User: The target is an AA1-like domain-containing protein from Penicillium angulare: MKAIYILSALVGTVLSSPAPLPWERPYVTMSFSNDLSGTPAPITVNVPANNISHDITEGGPNKYVSSVQLTDQSHASPNFECRVKVSGPFEYESTLTPSRTFISFGKQVLLNSVSVRCDNH

The starting antibody Fv is: VH: QVKLVQSGAEVKKPGASVKVSCKASGYTFTKRDIAWVRQAPGQGLEWIGEIYIYYGITNYAQKFQGRATMTADTSTSTVYMELSSLRSEDTAVYYCARDGDPNQGLDVWGQGTTVTVSS VL: DIQMTQSPSSLSASVGDRVTITCQASQDIHENLNWYQQKPGKAPKLLIYYTSKLQSGVPSRFSGSGSGTDYTFTISSLQPEDIATYYCQQNANYPWTFGGGTKVEIK

Here is the predicted structure of the unmutated complex.
Amino acid sequence: MKAIYILSALVGTVLSSPAPLPWERPYVTMSFSNDLSGTPAPITVNVPANNISHDITEGGPNKYVSSVQLTDQSHASPNFECRVKVSGPFEYESTLTPSRTFISFGKQVLLNSVSVRCDNH
Amino acid sequence: QVKLVQSGAEVKKPGASVKVSCKASGYTFTKRDIAWVRQAPGQGLEWIGEIYIYYGITNYAQKFQGRATMTADTSTSTVYMELSSLRSEDTAVYYCARDGDPNQGLDVWGQGTTVTVSS
Amino acid sequence: DIQMTQSPSSLSASVGDRVTITCQASQDIHENLNWYQQKPGKAPKLLIYYTSKLQSGVPSRFSGSGSGTDYTFTISSLQPEDIATYYCQQNANYPWTFGGGTKVEIK
Repeated sequence: MKAIYILSALVGTVLSSPAPLPWERPYVTMSFSNDLSGTPAPITVNVPANNISHDITEGGPNKYVSSVQLTDQSHASPNFECRVKVSGPFEYESTLTPSRTFISFGKQVLLNSVSVRCDNH
Repeated sequence: QVKLVQSGAEVKKPGASVKVSCKASGYTFTKRDIAWVRQAPGQGLEWIGEIYIYYGITNYAQKFQGRATMTADTSTSTVYMELSSLRSEDTAVYYCARDGDPNQGLDVWGQGTTVTVSS
Repeated sequence: DIQMTQSPSSLSASVGDRVTITCQASQDIHENLNWYQQKPGKAPKLLIYYTSKLQSGVPSRFSGSGSGTDYTFTISSLQPEDIATYYCQQNANYPWTFGGGTKVEIK
């Protein structure tokens, strides 16, 4: 847990969870590619673990991928969950967790049709 | 209800080309990929490639790159696979198969098209 | 390319026997493994996807398990209609590749 806690100075007030410091914002790092060898070069994305859907635009409008793999989970809780959604001519959703670190889409998908929502739990 | 119906058997000489058709029905044609898989006599299954009809992109196994061409006609819900520069080792049954939702394998198969390459 | 080594290449068993077929991948395929049944003279039929998920309409005597590089397909009680060749297939990395097949016969 890397959340920032701002302690209230008021006697008798309930301590609230502070906004995290910029360096403590949780995130999950993942790589999108067409094979596990990293060829062609993967597109690596840091996804904030804030339970908000993050559209994957980092590869531009013409990038096709067939898989996603967690590459760094050290900046999120041990119970994080990332929901990976593919939109377009079909809809697909699956989940990355500390115990499931790889999703094959079973086909090529357009990367900018992918969104990811990570919850730090 | 979901069906893939393929064209009939072909006999070809070495060096020729063959074009096999696969007509889909019972689902929205553009929402699923079509893969092609072949099986030589007495042998196992070999993935040739796929066509992602919605985006019009293809992916071929390296062995078939440059010889296989997959196309689709959305007005007839038909996929075509053309294999050029045929050799005797291309003698096989050729299947089209629908790729299911992501991570779900090849869920519907055509009946197969026998292609025989002989002199 | 990921090579899929399937064992045994053939087997004979009696009706009611438990049948086990294995499939080994040349690298971790992260449970992206499917099983197909092909009866003589017919197209293959998908039985199991993603290691253990049963395709709709497939009898519960069929099951799959495994992780990493090692996967298992099981028929809990072999029936006469299960005479077929069974194939594993990975869809973790292109190109998709199949195991060599296991021909199952009744004694």

How does it sit?

Model: The heavy chain (HC) rests CDR-H2 on target Y64, P89, Q108 and L110, while CDR-H3 lies along F90, Y92, F105 and K107. The light chain (LC) reaches target D35, R100, F102 and S104. Numbering is sequential along each chain, and residues without HC or LC belong to the target. All structures and changes in binding here are predictions, not measurements.

User: What does HC Y55A/LC A92W do?

Model: HC Y55 lies against Y64, P89 and L110, and LC A92 grazes F102 and S104. The variant comes out far behind in the prediction, with no reliable pose. Alanine may leave a gap, or tryptophan may not fit.

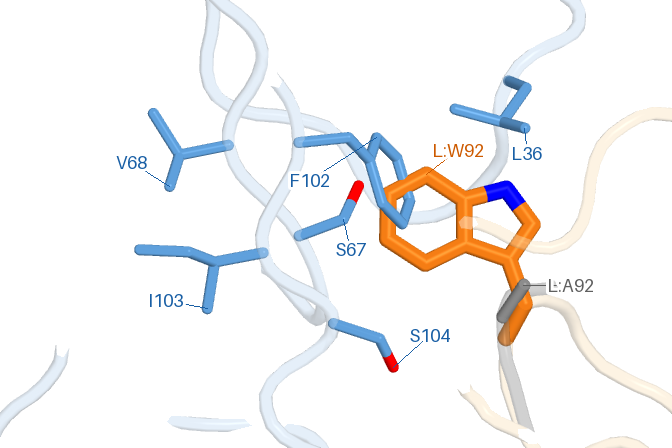
LC A92W overlaid on the starting pose near F102 and S104, with the old side chain gray, the new orange and target residues blue. Throughout, dashed lines are the polar contacts of just the one model drawn; some don't hold up in repeat predictions, and the text doesn't count them.

User: And HC N59I/LC N91I?

Model: HC N59 brushes Q108, and LC N91 hydrogen-bonds to S104 through its backbone. This pair is expected to be a stronger binder and becomes the parent, the design that further mutations build on. HC I59 packs against L36 and Q108, while LC I91 keeps the bond and adds G106. Extra nonpolar contact probably helps, though neither mutation is tested alone.

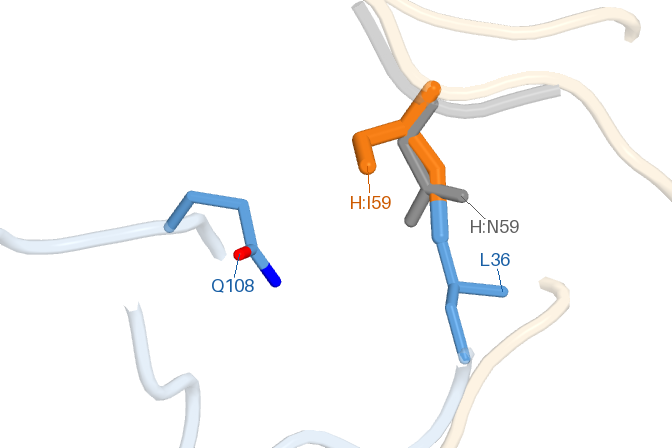
HC N59I beside target L36 and Q108.

User: What about HC K31Y/LC H30L?

Model: HC K31 touches P89, and LC H30 leans on F102. The prediction puts this variant far behind, so the parent stays. No dependable pose emerges to show which mutation matters.

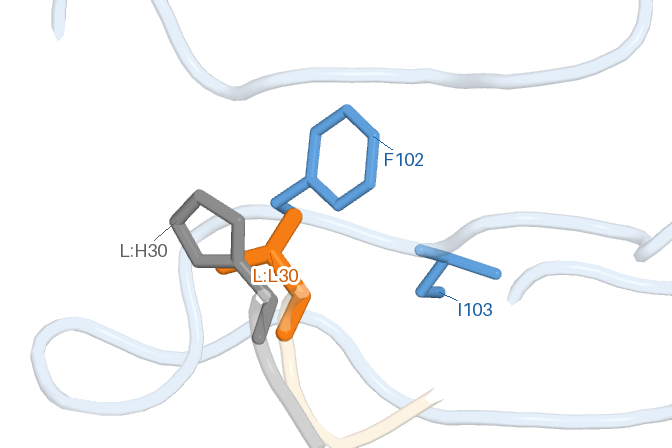
LC H30L overlaid on the parent's pose near target F102 and I103.

User: How does HC I57P/LC Y50K fare?

Model: HC I57 contacts Y64 and Q108, and LC Y50 hydrogen-bonds to R100. A much weaker binder is expected, and its placement is uncertain. Proline may distort CDR-H2, and lysine would bring a positive charge near R100.

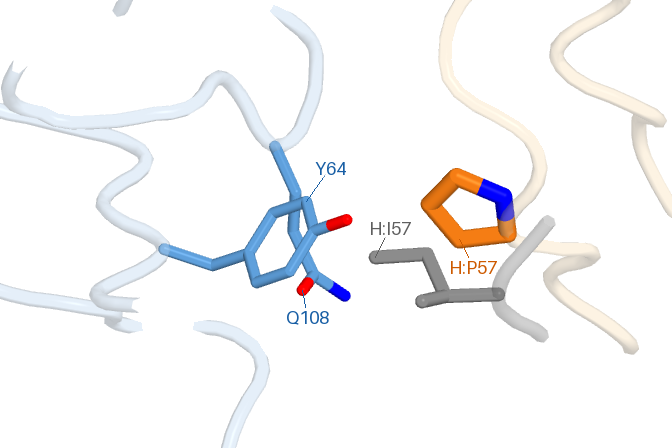
HC I57P with target Y64 and Q108.

User: What happens with HC Y55L/LC Y94L?

Model: In the parent, HC Y55 covers Y64, V109 and L110, while LC Y94 touches L36 and hydrogen-bonds to D35 and Q108. The variant comes out ahead in the prediction and is the new parent. HC L55 keeps only Y64, and LC L94 just skims N34, D35, S66 and Q108. These sparser contacts don't explain the gain.

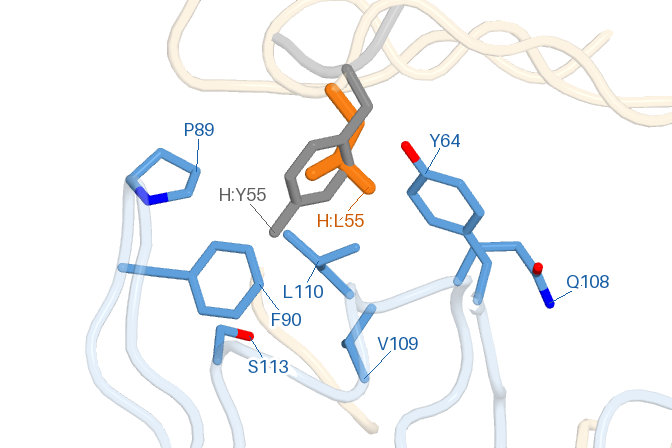
HC Y55L near target Y64, V109 and L110.

User: And HC L55Y/I57F?

Model: Both old residues rest on Y64, and HC I57 also meets Q108. This one falls behind in the prediction and is dropped. HC Y55 regains L110, but HC F57 loses Q108. Two rings may sit awkwardly together beside Y64.

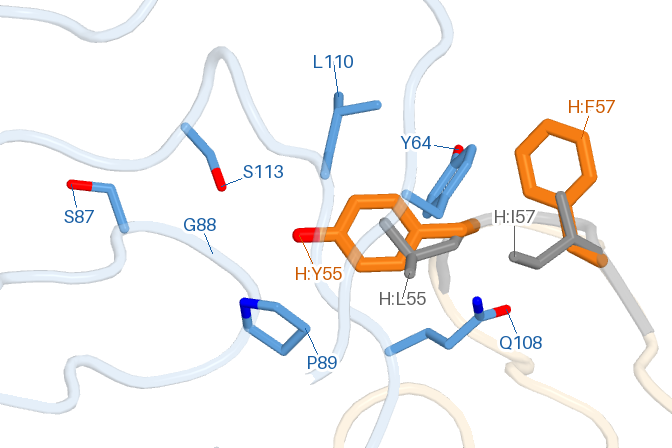
HC L55Y/I57F around target Y64, Q108 and L110.

User: What about HC G100S/LC L94Y?

Model: The HC G100 backbone bonds to K107, and LC L94 makes only glancing contacts. Predicted binding is about level, so the parent is kept. HC S100 preserves the bond, and LC Y94 packs on L36 and S66 and hydrogen-bonds to Q108. Further contacts appear elsewhere, yet bring no net benefit.

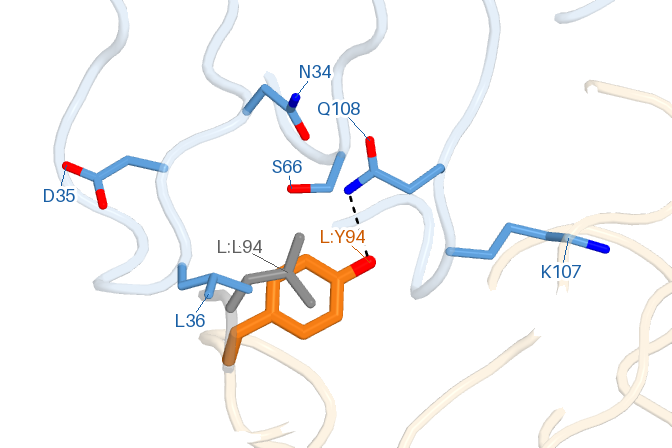
LC L94Y near target L36, S66 and Q108.

User: Suppose the pair is HC I57F/LC L94Y?

Model: HC I57 sits on Y64 and Q108, with LC L94 lightly touching Q108 and its surroundings. The result is expected to be a weaker binder. HC F57 keeps both partners, and LC Y94 meets S66 and bonds to Q108, so the contacts offer no explanation. Since LC L94Y was tolerated in the previous pairing, phenylalanine is the likelier liability.

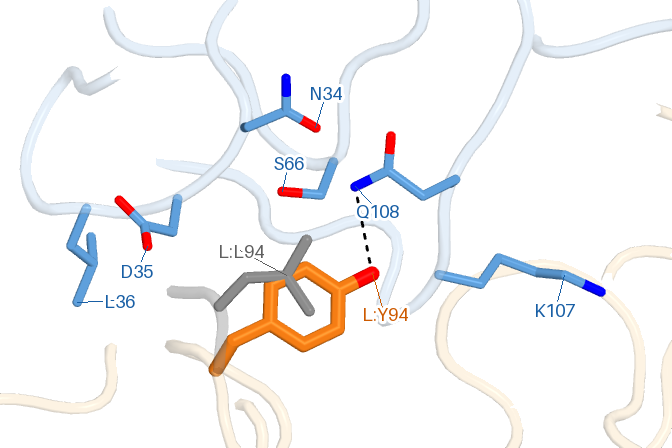
LC L94Y among target N34, S66 and Q108.

User: And HC I57F/D101E?

Model: HC I57 again starts on Y64 and Q108, while HC D101 barely reaches K107. The variant lands far behind in the prediction. HC F57 holds both contacts and HC E101 meets F90. The drop exceeds those of the other HC I57F pairs, perhaps because glutamate puts a charge against a nonpolar ring.

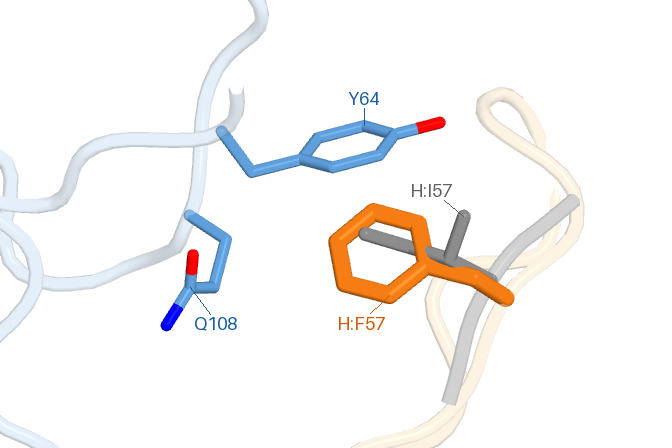
HC I57F beside target Y64 and Q108.

User: What does HC P102Y/LC I91N do?

Model: HC P102 nestles among F90, Y92, F105 and K107, and LC I91 touches G106 and bonds to S104. In the prediction this pair comes out ahead, and it takes over as parent. HC Y102 trades F105 for V86 and hydrogen-bonds to the F90 backbone. LC N91, the original residue, retains the S104 bond. Although HC G100 loses its bond to K107, tyrosine plausibly fills this aromatic patch better; the reversion may also contribute.

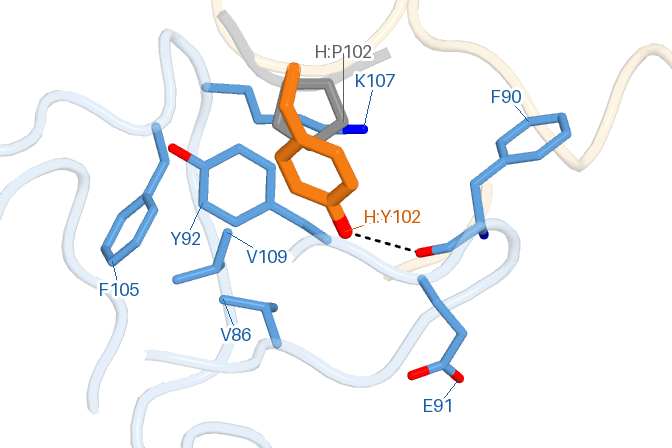
HC P102Y with target V86, F90, Y92 and K107.

User: How about LC A92L/L94V?

Model: LC A92 now packs on F102, and LC L94 shares a backbone hydrogen bond with N34. The variant is expected to be a far weaker binder, with no trustworthy pose. As with tryptophan earlier, LC position 92 may lack room, though valine could also disturb the loop.

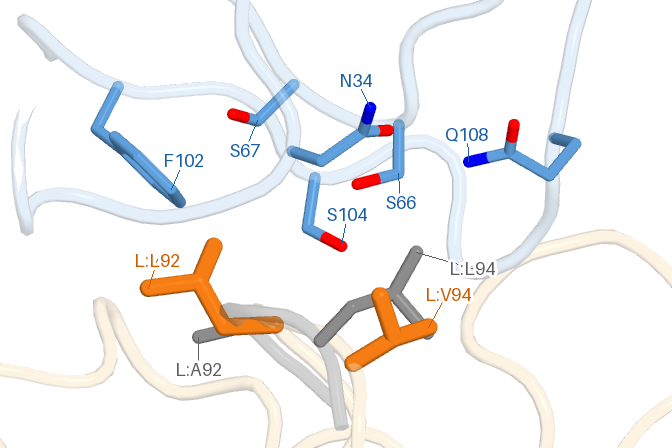
LC A92L/L94V overlaid on the parent's pose near target N34, F102 and S104.

User: And HC N103H/LC D28F?

Model: HC N103 pairs backbone to backbone with F105, and LC D28 hardly touches L36. This comes out far behind in the prediction. HC H103 keeps the bond and packs on Y92 and F105, while LC F28 stays peripheral. Nothing in those contacts accounts for the loss.

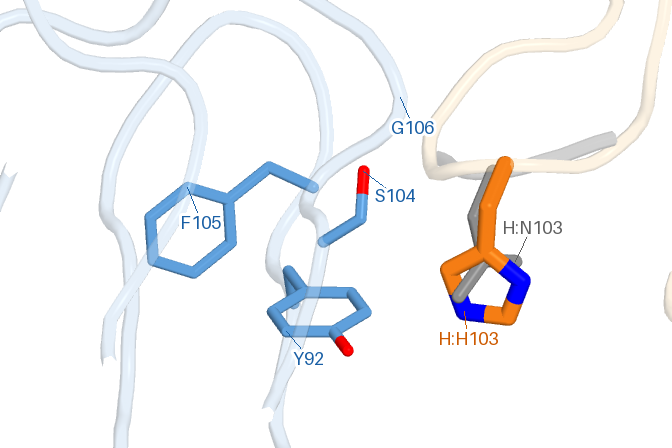
HC N103H near target Y92 and F105.

User: What about HC D99E/Y102H?

Model: HC D99 skirts G106 and K107, while HC Y102 fills the patch around F90 and Y92. Much weaker binding is predicted, and no pose is convincing. Histidine, smaller and more polar, may not reproduce tyrosine's fit, or the longer glutamate may unsettle CDR-H3.

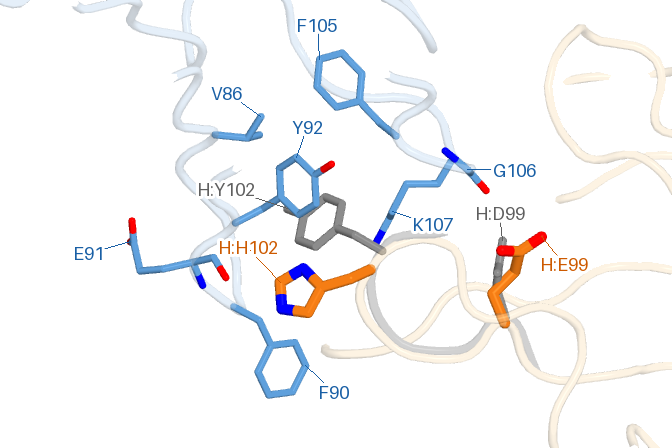
HC D99E/Y102H overlaid on the parent's pose near target F90, Y92 and K107.

User: And HC K31N/I57Q?

Model: HC K31 lies along P89 and F90, and HC I57 against Y64 and Q108. The prediction leaves this variant far behind, without a settled pose. Both mutations put polar amides where carbon chains did the packing, which may be the cost.

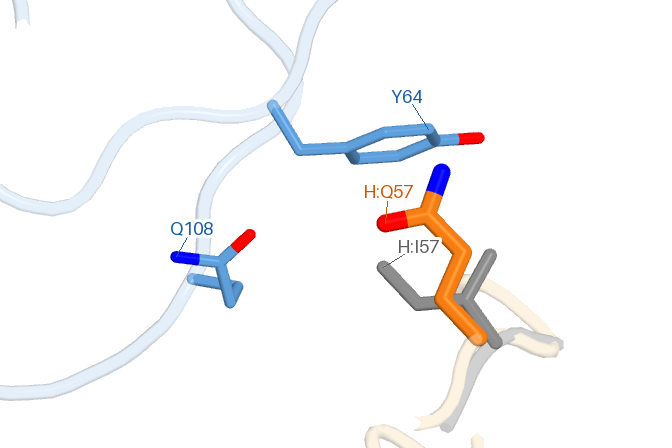
HC I57Q overlaid on the parent's pose beside target Y64 and Q108.

User: Which design is best overall?

Model: The one carrying HC Y55L/N59I/P102Y and LC Y94L. It is expected to be a far stronger binder than the start, with moderate confidence in its interface. Its sequence is: VH: QVKLVQSGAEVKKPGASVKVSCKASGYTFTKRDIAWVRQAPGQGLEWIGEIYIYLGITIYAQKFQGRATMTADTSTSTVYMELSSLRSEDTAVYYCARDGDYNQGLDVWGQGTTVTVSS VL: DIQMTQSPSSLSASVGDRVTITCQASQDIHENLNWYQQKPGKAPKLLIYYTSKLQSGVPSRFSGSGSGTDYTFTISSLQPEDIATYYCQQNANLPWTFGGGTKVEIK

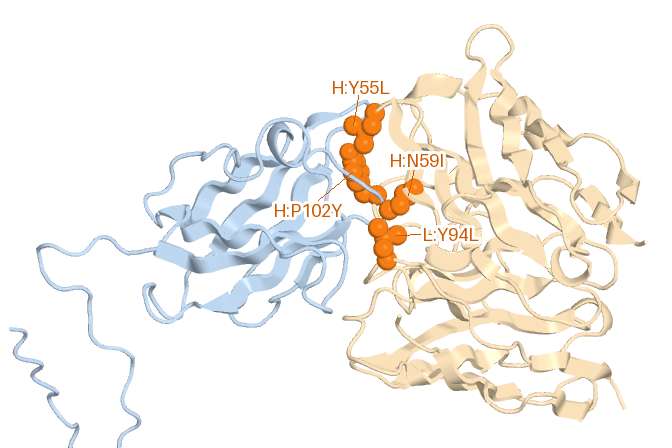
The final complex, with the target pale blue, the binder pale orange and side chains changed from the start as orange spheres.

User: What does this target want from a binder?

Model: The predictions favor medium-sized aliphatic residues at HC 55, 57 and 59, against Y64 and Q108, and tyrosine at HC 102, against V86, F90 and Y92. Leucine suits LC 94, though tyrosine can be tolerated. The polar anchors of the best model are the HC D33 salt bridge to K107, the HC Y52 bond to Q108, the LC Y50 bond to R100, and backbone bonds from HC N103 to F105 and LC N91 to S104.

The predictions argue against replacing HC I57 with phenylalanine, proline or glutamine, enlarging LC A92, changing HC K31, or lengthening the CDR-H3 aspartates. Every mutation came in a pair, so these preferences are inferences, and more contacts alone do not guarantee stronger predicted binding.